Scientist: This site on the FeS cluster biogenesis domain-containing protein from Paenibacillus mixes charges of both signs with nonpolar side chains and exposed backbone. How does a nanobody satisfy them all at once?

The target sequence is: MQITMTDGAVEQIKNKLPAGDGELKLAFDTEDCGCAVTGVPTLWITDRPNKQDVRAEGTPIPVWYDKHHELYFEDRMTLDYEPSRGDFVLKSRGQIYNAKMRLVDKRQQH

The starting nanobody is: QVQLVESGGGLVQAEGSLRLSCLVSGDYSFSYVMGWYRQAPGKQREFVARIYSDGSTIYADSVRGRFTISKDNSKKTLYLQMGSLQPEDTAVYYCRLISRYEYWGQGTQVTVSS

Colleague: We can ask one step at a time, making swaps in the parent sequence, the best binder design so far. Every structure and effect here comes from a computed prediction of the interface, not from measurement. Numbering is sequential along each chain, without an antibody scheme.

Scientist: What about tyrosine in place of Phe30, the CDR1 residue resting against the target's Glu57?

Colleague: Predicted affinity is essentially unchanged, so the parent stays. Tyrosine makes the same contact, and its hydroxyl seems to add nothing.

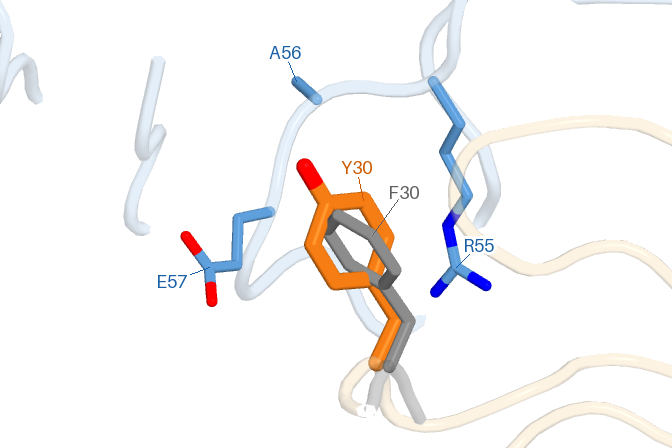
Tyrosine in place of Phe30 near target Arg55 and Glu57, with the old side chain gray, the new one orange and target residues blue. These views use one predicted model apiece and draw its polar contacts as dashes; the text goes by what most predictions agree on, which may be fewer bonds.

Scientist: Take glutamate in place of Ser31, threonine in place of Tyr52 and glutamine in place of Tyr101. Ser31 makes a backbone hydrogen bond to target Arg55, while the tyrosines touch target Pro62 and Val54, respectively.

Colleague: The calculation strongly disfavors this and finds no reliable binding arrangement. Losing aromatic packing could matter, but no swap can be singled out.

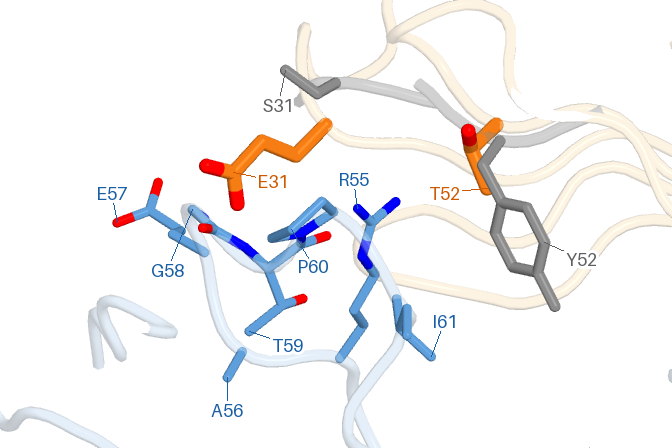
Threonine in place of Tyr52 and glutamate in place of Ser31, overlaid on the parent's pose near target Arg55 through Ile61.

Scientist: And methionine in place of Arg100? This CDR3 arginine touches the target's Val54, pairs backbones with Arg55 and forms a salt bridge with Glu70.

Colleague: That is expected to be a weaker binder. Methionine preserves the packing and backbone bond, so the missing charge is the likely cost.

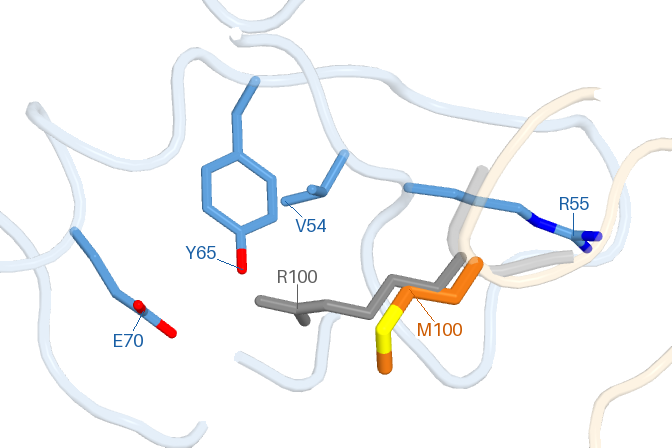
Methionine in place of Arg100, with target Val54, Arg55 and Glu70.

Scientist: In CDR2, Ser56 hydrogen-bonds to the target's Lys14. What does aspartate in place of Ser56 do?

Colleague: Predicted affinity increases, and this becomes the parent sequence. Asp56 packs against Lys14 and forms a salt bridge, joining the binder's Asp54 around that positive charge, which probably explains the gain. The binder's Tyr52 now reaches Lys14 too, while Ser53 and Asp54 engage target Pro60.

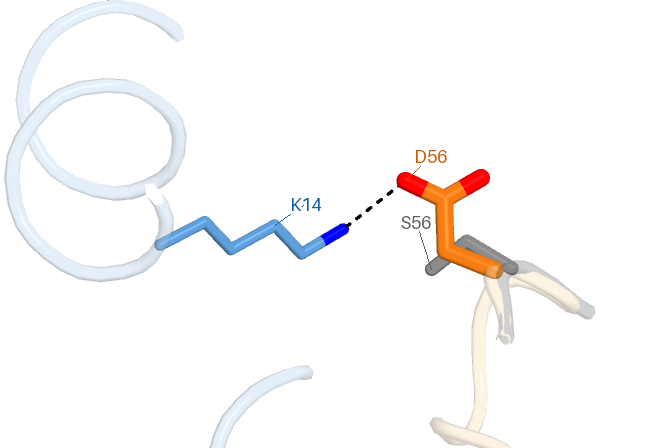
Aspartate in place of Ser56, with target Lys14.

Scientist: How about serine in place of Val33, which lies against target Pro62 from CDR1?

Colleague: Predicted affinity decreases sharply, and the complex becomes uncertain. In this parent, a small polar group may be a poor substitute for valine's nonpolar contact with the proline ring.

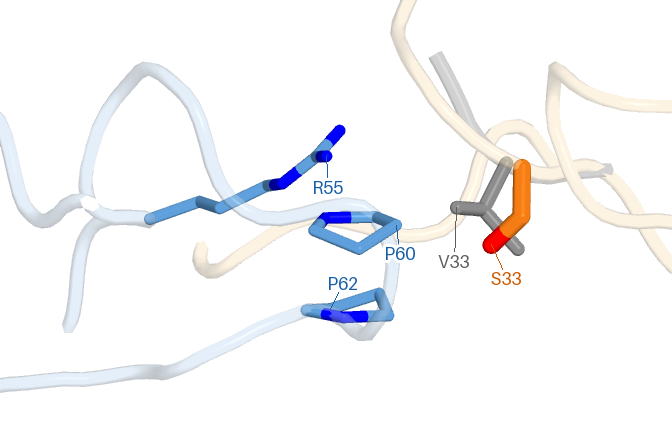
Serine in place of Val33, overlaid on the parent's pose near target Pro60 and Pro62.

Scientist: Consider aspartate in place of Tyr52, asparagine in place of Asp56 and arginine in place of Ile98. Tyr52 touches target Lys14, Ile61 and Pro62, and Asp56 pairs with Lys14. Ile98 packs against Pro62 and Trp64, with a backbone bond to Arg55.

Colleague: This is expected to be a far weaker binder, with no dependable pose. It puts charges on nonpolar surfaces and removes a salt bridge, and either could contribute.

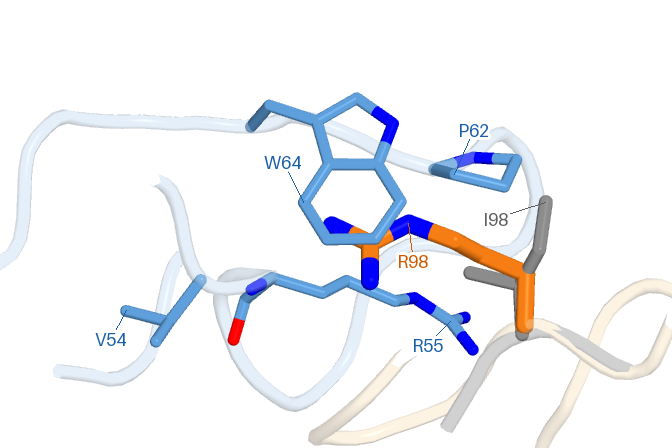
Arginine in place of Ile98, overlaid on the parent's pose near target Arg55, Pro62 and Trp64.

Scientist: What of tyrosine in place of Asp54, which pairs with the target's Lys14 and touches Pro60?

Colleague: It is heavily disfavored by the calculation, which cannot place the binder with confidence. A bulky neutral ring presumably cannot stand in for a compact acid beside the lysine.

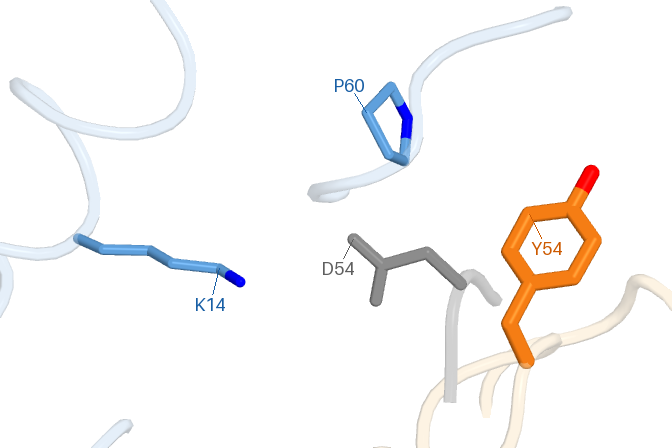
Tyrosine in place of Asp54, with target Lys14 and Pro60.

Scientist: Suppose we put isoleucine in place of Ser53, histidine in place of Ser99 and methionine in place of Arg100. Ser53 bonds to the backbone of target Pro60, Ser99 grazes Arg55, and Arg100 holds Val54, Arg55 and Glu70.

Colleague: Predicted affinity drops steeply, and no trustworthy pose emerges. Met100 was already unfavorable alone, and the other swaps may compound that.

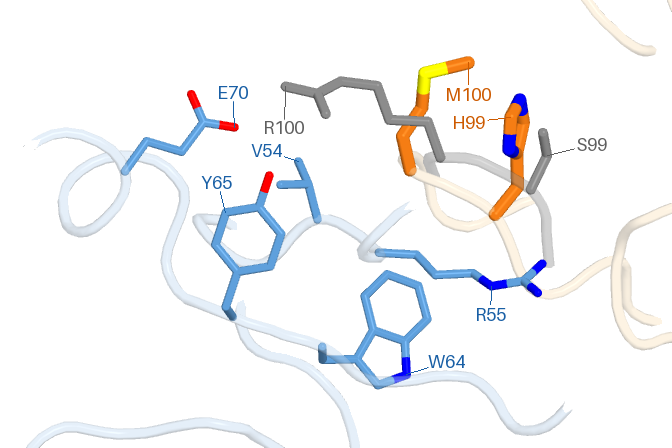
Methionine in place of Arg100 and histidine in place of Ser99, overlaid on the parent's pose near target Val54, Arg55 and Glu70.

Scientist: And tyrosine in place of Ser53, leucine in place of Arg100 and valine in place of Tyr101? That covers the same Pro60 bond and arginine contacts, plus Tyr101's packing against target Val54.

Colleague: A much weaker binder is expected, with its placement unresolved. Losing the serine's hydrogen bond or the arginine's charge is a plausible cause, though neither is isolated here.

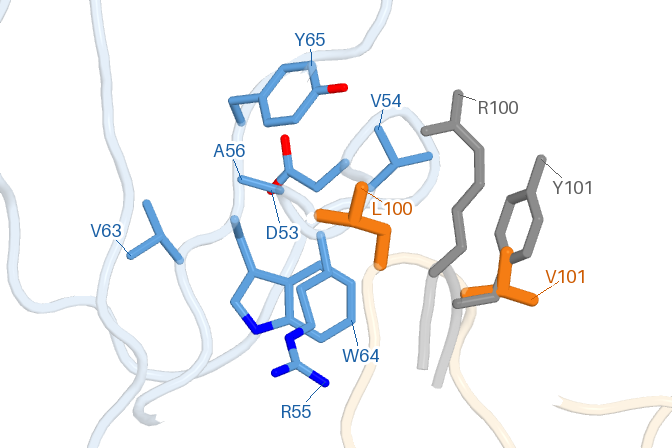
Leucine in place of Arg100 and valine in place of Tyr101, overlaid on the parent's pose near target Val54, Arg55 and Trp64.

Scientist: Take tryptophan in place of Val33, isoleucine in place of Tyr59 and asparagine in place of Arg96. Val33 meets target Pro62, Tyr59 brushes Ala19, and Arg96 forms a salt bridge with Glu23.

Colleague: The calculation strongly disfavors the set and settles on no clear complex. Tryptophan may crowd the proline, and asparagine cannot balance the glutamate's charge, but their effects are inseparable.

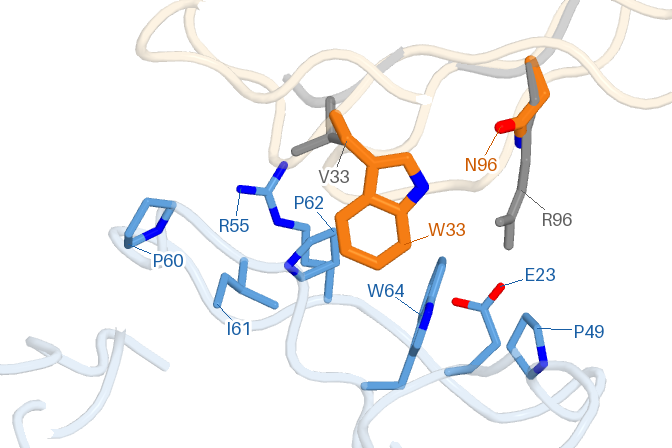
Tryptophan in place of Val33 and asparagine in place of Arg96, overlaid on the parent's pose near target Glu23, Pro62 and Trp64.

Scientist: What about just methionine in place of Tyr101, the CDR3 ring against target Val54?

Colleague: Predicted affinity decreases. Methionine leaves Val54 and only skims Trp64, while the binder's Glu102 loses contact with target Pro49. This end of the loop seems less well seated.

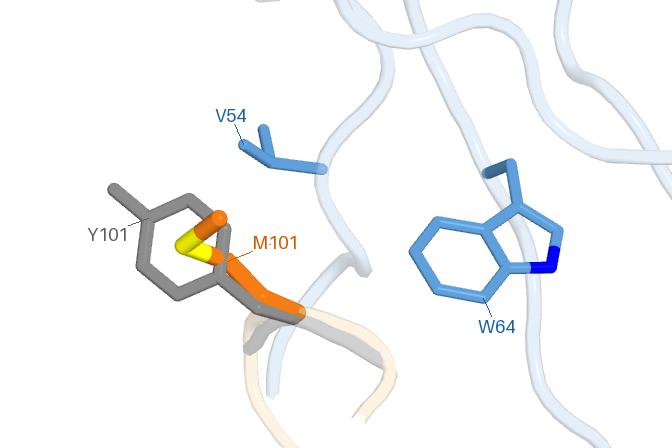
Methionine in place of Tyr101, with target Val54 and Trp64.

Scientist: How does aspartate in place of Ser31 fare, where the backbone bonds to target Arg55?

Colleague: It is expected to be a stronger binder and becomes the parent sequence. Asp31 keeps that bond and adds a salt bridge to Arg55, which the binder's Phe30 now touches too. The charge pairing apparently outweighs lost CDR2 contacts with target Gly20 and Pro60.

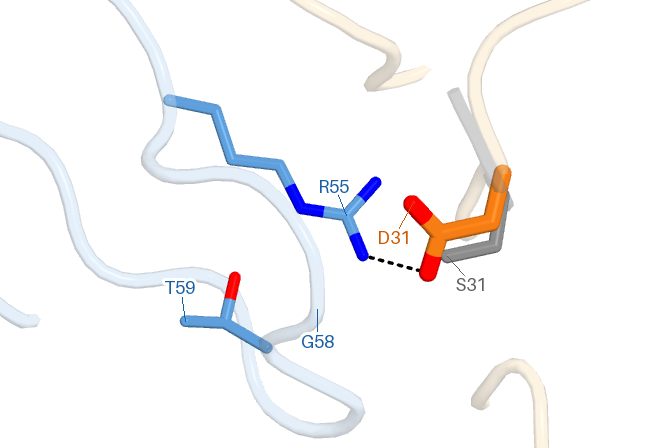
Aspartate in place of Ser31, with target Arg55, Gly58 and Thr59.

Scientist: In this parent, Arg50 of CDR2 forms a salt bridge with target Glu23. What happens with histidine in place of Arg50?

Colleague: Predicted affinity falls a long way. Histidine finds no lasting partner. Although Asp31 gains a bond to the target's Gly58 backbone, Phe30 loses Arg55 and Tyr52 loses Ile61 and Pro62. In this setting, the shorter, mostly neutral side chain seems to leave its neighbors unsupported.

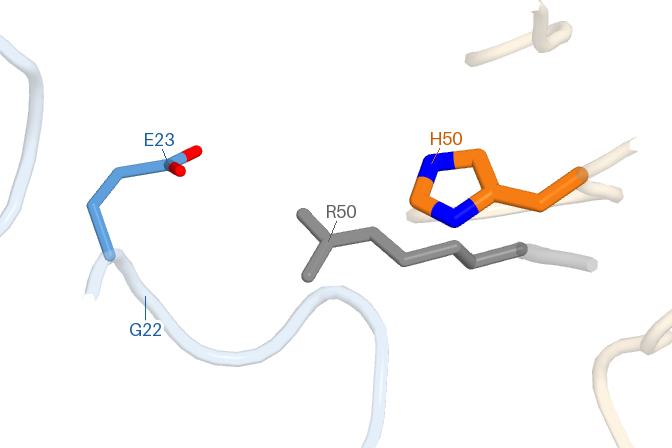
Histidine in place of Arg50, with target Gly22 and Glu23.

Scientist: Then consider serine in place of Val33, histidine in place of Arg50 and arginine in place of Tyr101. The old residues contact target Pro62, Glu23 and Val54, respectively.

Colleague: This is favored by the calculation and becomes the parent sequence. Arg101 keeps the Val54 contact and bonds to the target's Lys51 backbone. His50 rests on Ala19, and Ser33 only grazes Arg55 and Pro62. The binder's Tyr52 leaves Pro62 to pack against Ala19 and bond to its backbone, while Ser53 regains Pro60. Ser33 and His50 were each strongly disfavored alone, so the swaps appear to depend on one another, perhaps by letting CDR2 resettle. Arg101 never appears alone and cannot take sole credit.

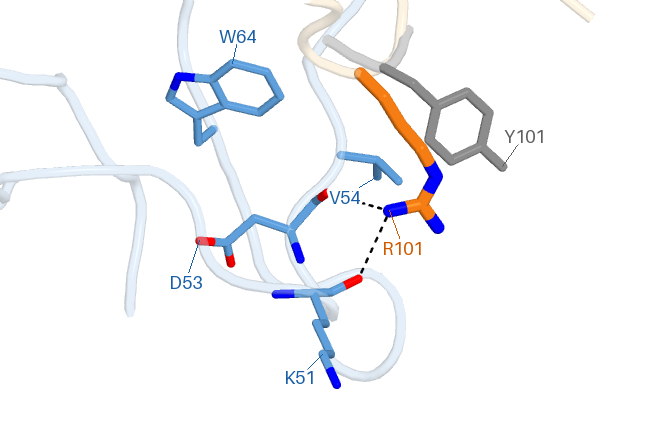
Arginine in place of Tyr101, with target Lys51, Val54 and Trp64.

Scientist: And methionine in place of Ile98, which packs against target Pro62 and Trp64 and bonds through its backbone to Arg55?

Colleague: A weaker binder is expected. The same contacts remain, so they explain little. Branched isoleucine may fit more snugly, and the binder's Glu102 now lies near target Glu23, a possible repulsion.

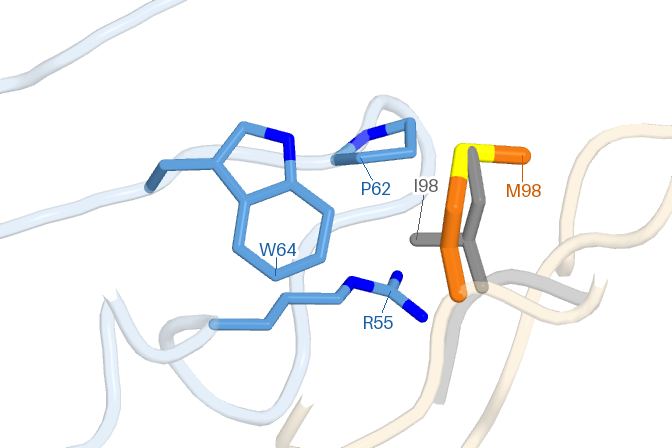
Methionine in place of Ile98, with target Arg55, Pro62 and Trp64.

Scientist: What about phenylalanine in place of Arg100? The arginine still holds target Val54 and Arg55, but now sits near the positive Lys67.

Colleague: Predicted affinity decreases greatly, leaving no credible pose. Arginine's contacts don't fully explain that, since the Glu70 salt bridge is already absent. As with methionine, a nonpolar replacement may suit this charged neighborhood poorly.

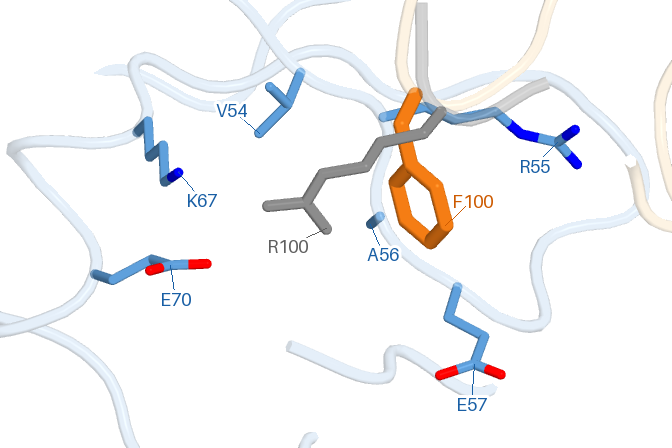
Phenylalanine in place of Arg100, overlaid on the parent's pose near target Val54, Lys67 and Glu70.

Scientist: Take serine in place of Phe30, alanine in place of Ser33 and aspartate in place of Glu102. Phe30 touches target Glu57, and Ser33 skims Arg55 and Pro62. Glu102 pairs with Arg48 and packs against Pro49 and Trp64.

Colleague: The calculation strongly disfavors these, and the binder's position is uncertain. Losing the ring or shortening the acid could each be responsible.

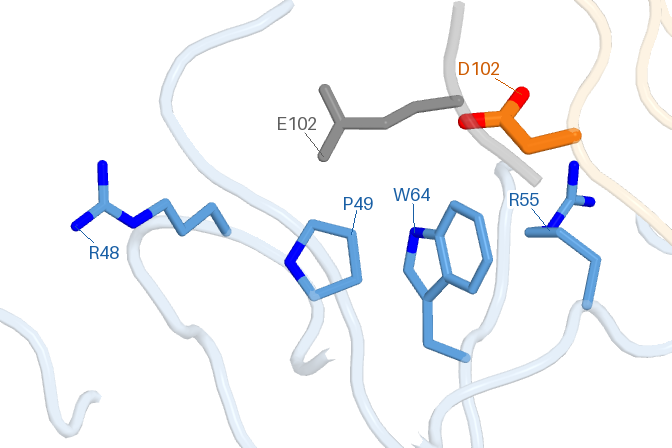
Aspartate in place of Glu102, with target Arg48, Pro49 and Trp64.

Scientist: How about glutamate in place of Asp31, tyrosine in place of His50 and tryptophan in place of Glu102? Asp31's backbone bonds to target Arg55, His50 touches Ala19, and Glu102 has those same partners.

Colleague: This is expected to bind far more weakly, with no convincing arrangement. Every side chain grows and the Arg48 pairing is forfeited, so crowding and charge are both suspects.

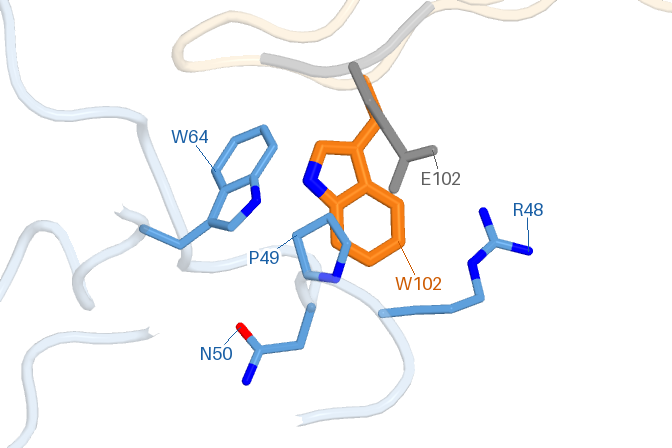
Tryptophan in place of Glu102, overlaid on the parent's pose near target Arg48, Pro49 and Trp64.

Scientist: Which design comes out best overall?

Colleague: The one carrying Asp31, Ser33, His50, Asp56 and Arg101. Its modelled interface is confident, and its predicted affinity is far above the starting nanobody's.

Its sequence is: QVQLVESGGGLVQAEGSLRLSCLVSGDYSFDYSMGWYRQAPGKQREFVAHIYSDGDTIYADSVRGRFTISKDNSKKTLYLQMGSLQPEDTAVYYCRLISRREYWGQGTQVTVSS

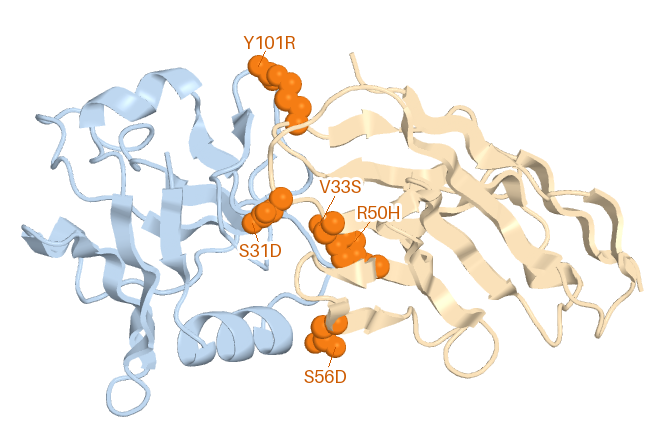
The final complex, with the target pale blue, the binder pale orange and side chains that differ from the start as orange spheres.

Scientist: So what does this target want from a binder?

Colleague: The predictions favor compact acids at binder positions 54 and 56, around target Lys14. They also favor Asp31 beside Arg55, although only its backbone bond persists in the final model. CDR3 carries much of the rest: branched, nonpolar Ile98 against Pro62 and Trp64, and arginine at 100, its backbone paired with Arg55. Arg96 and Glu102 complement target Glu23 and Arg48, and Phe30, Tyr52 and Ser53 supply packing and hydrogen bonds, though evidence for these comes mostly from contacts and combined swaps. Ser33, His50 and Arg101 are favored as a set.

The predictions argue against nonpolar replacements at 100, a bulky ring at 54, methionine at 98 or 101, and introducing Ser33 or His50 alone.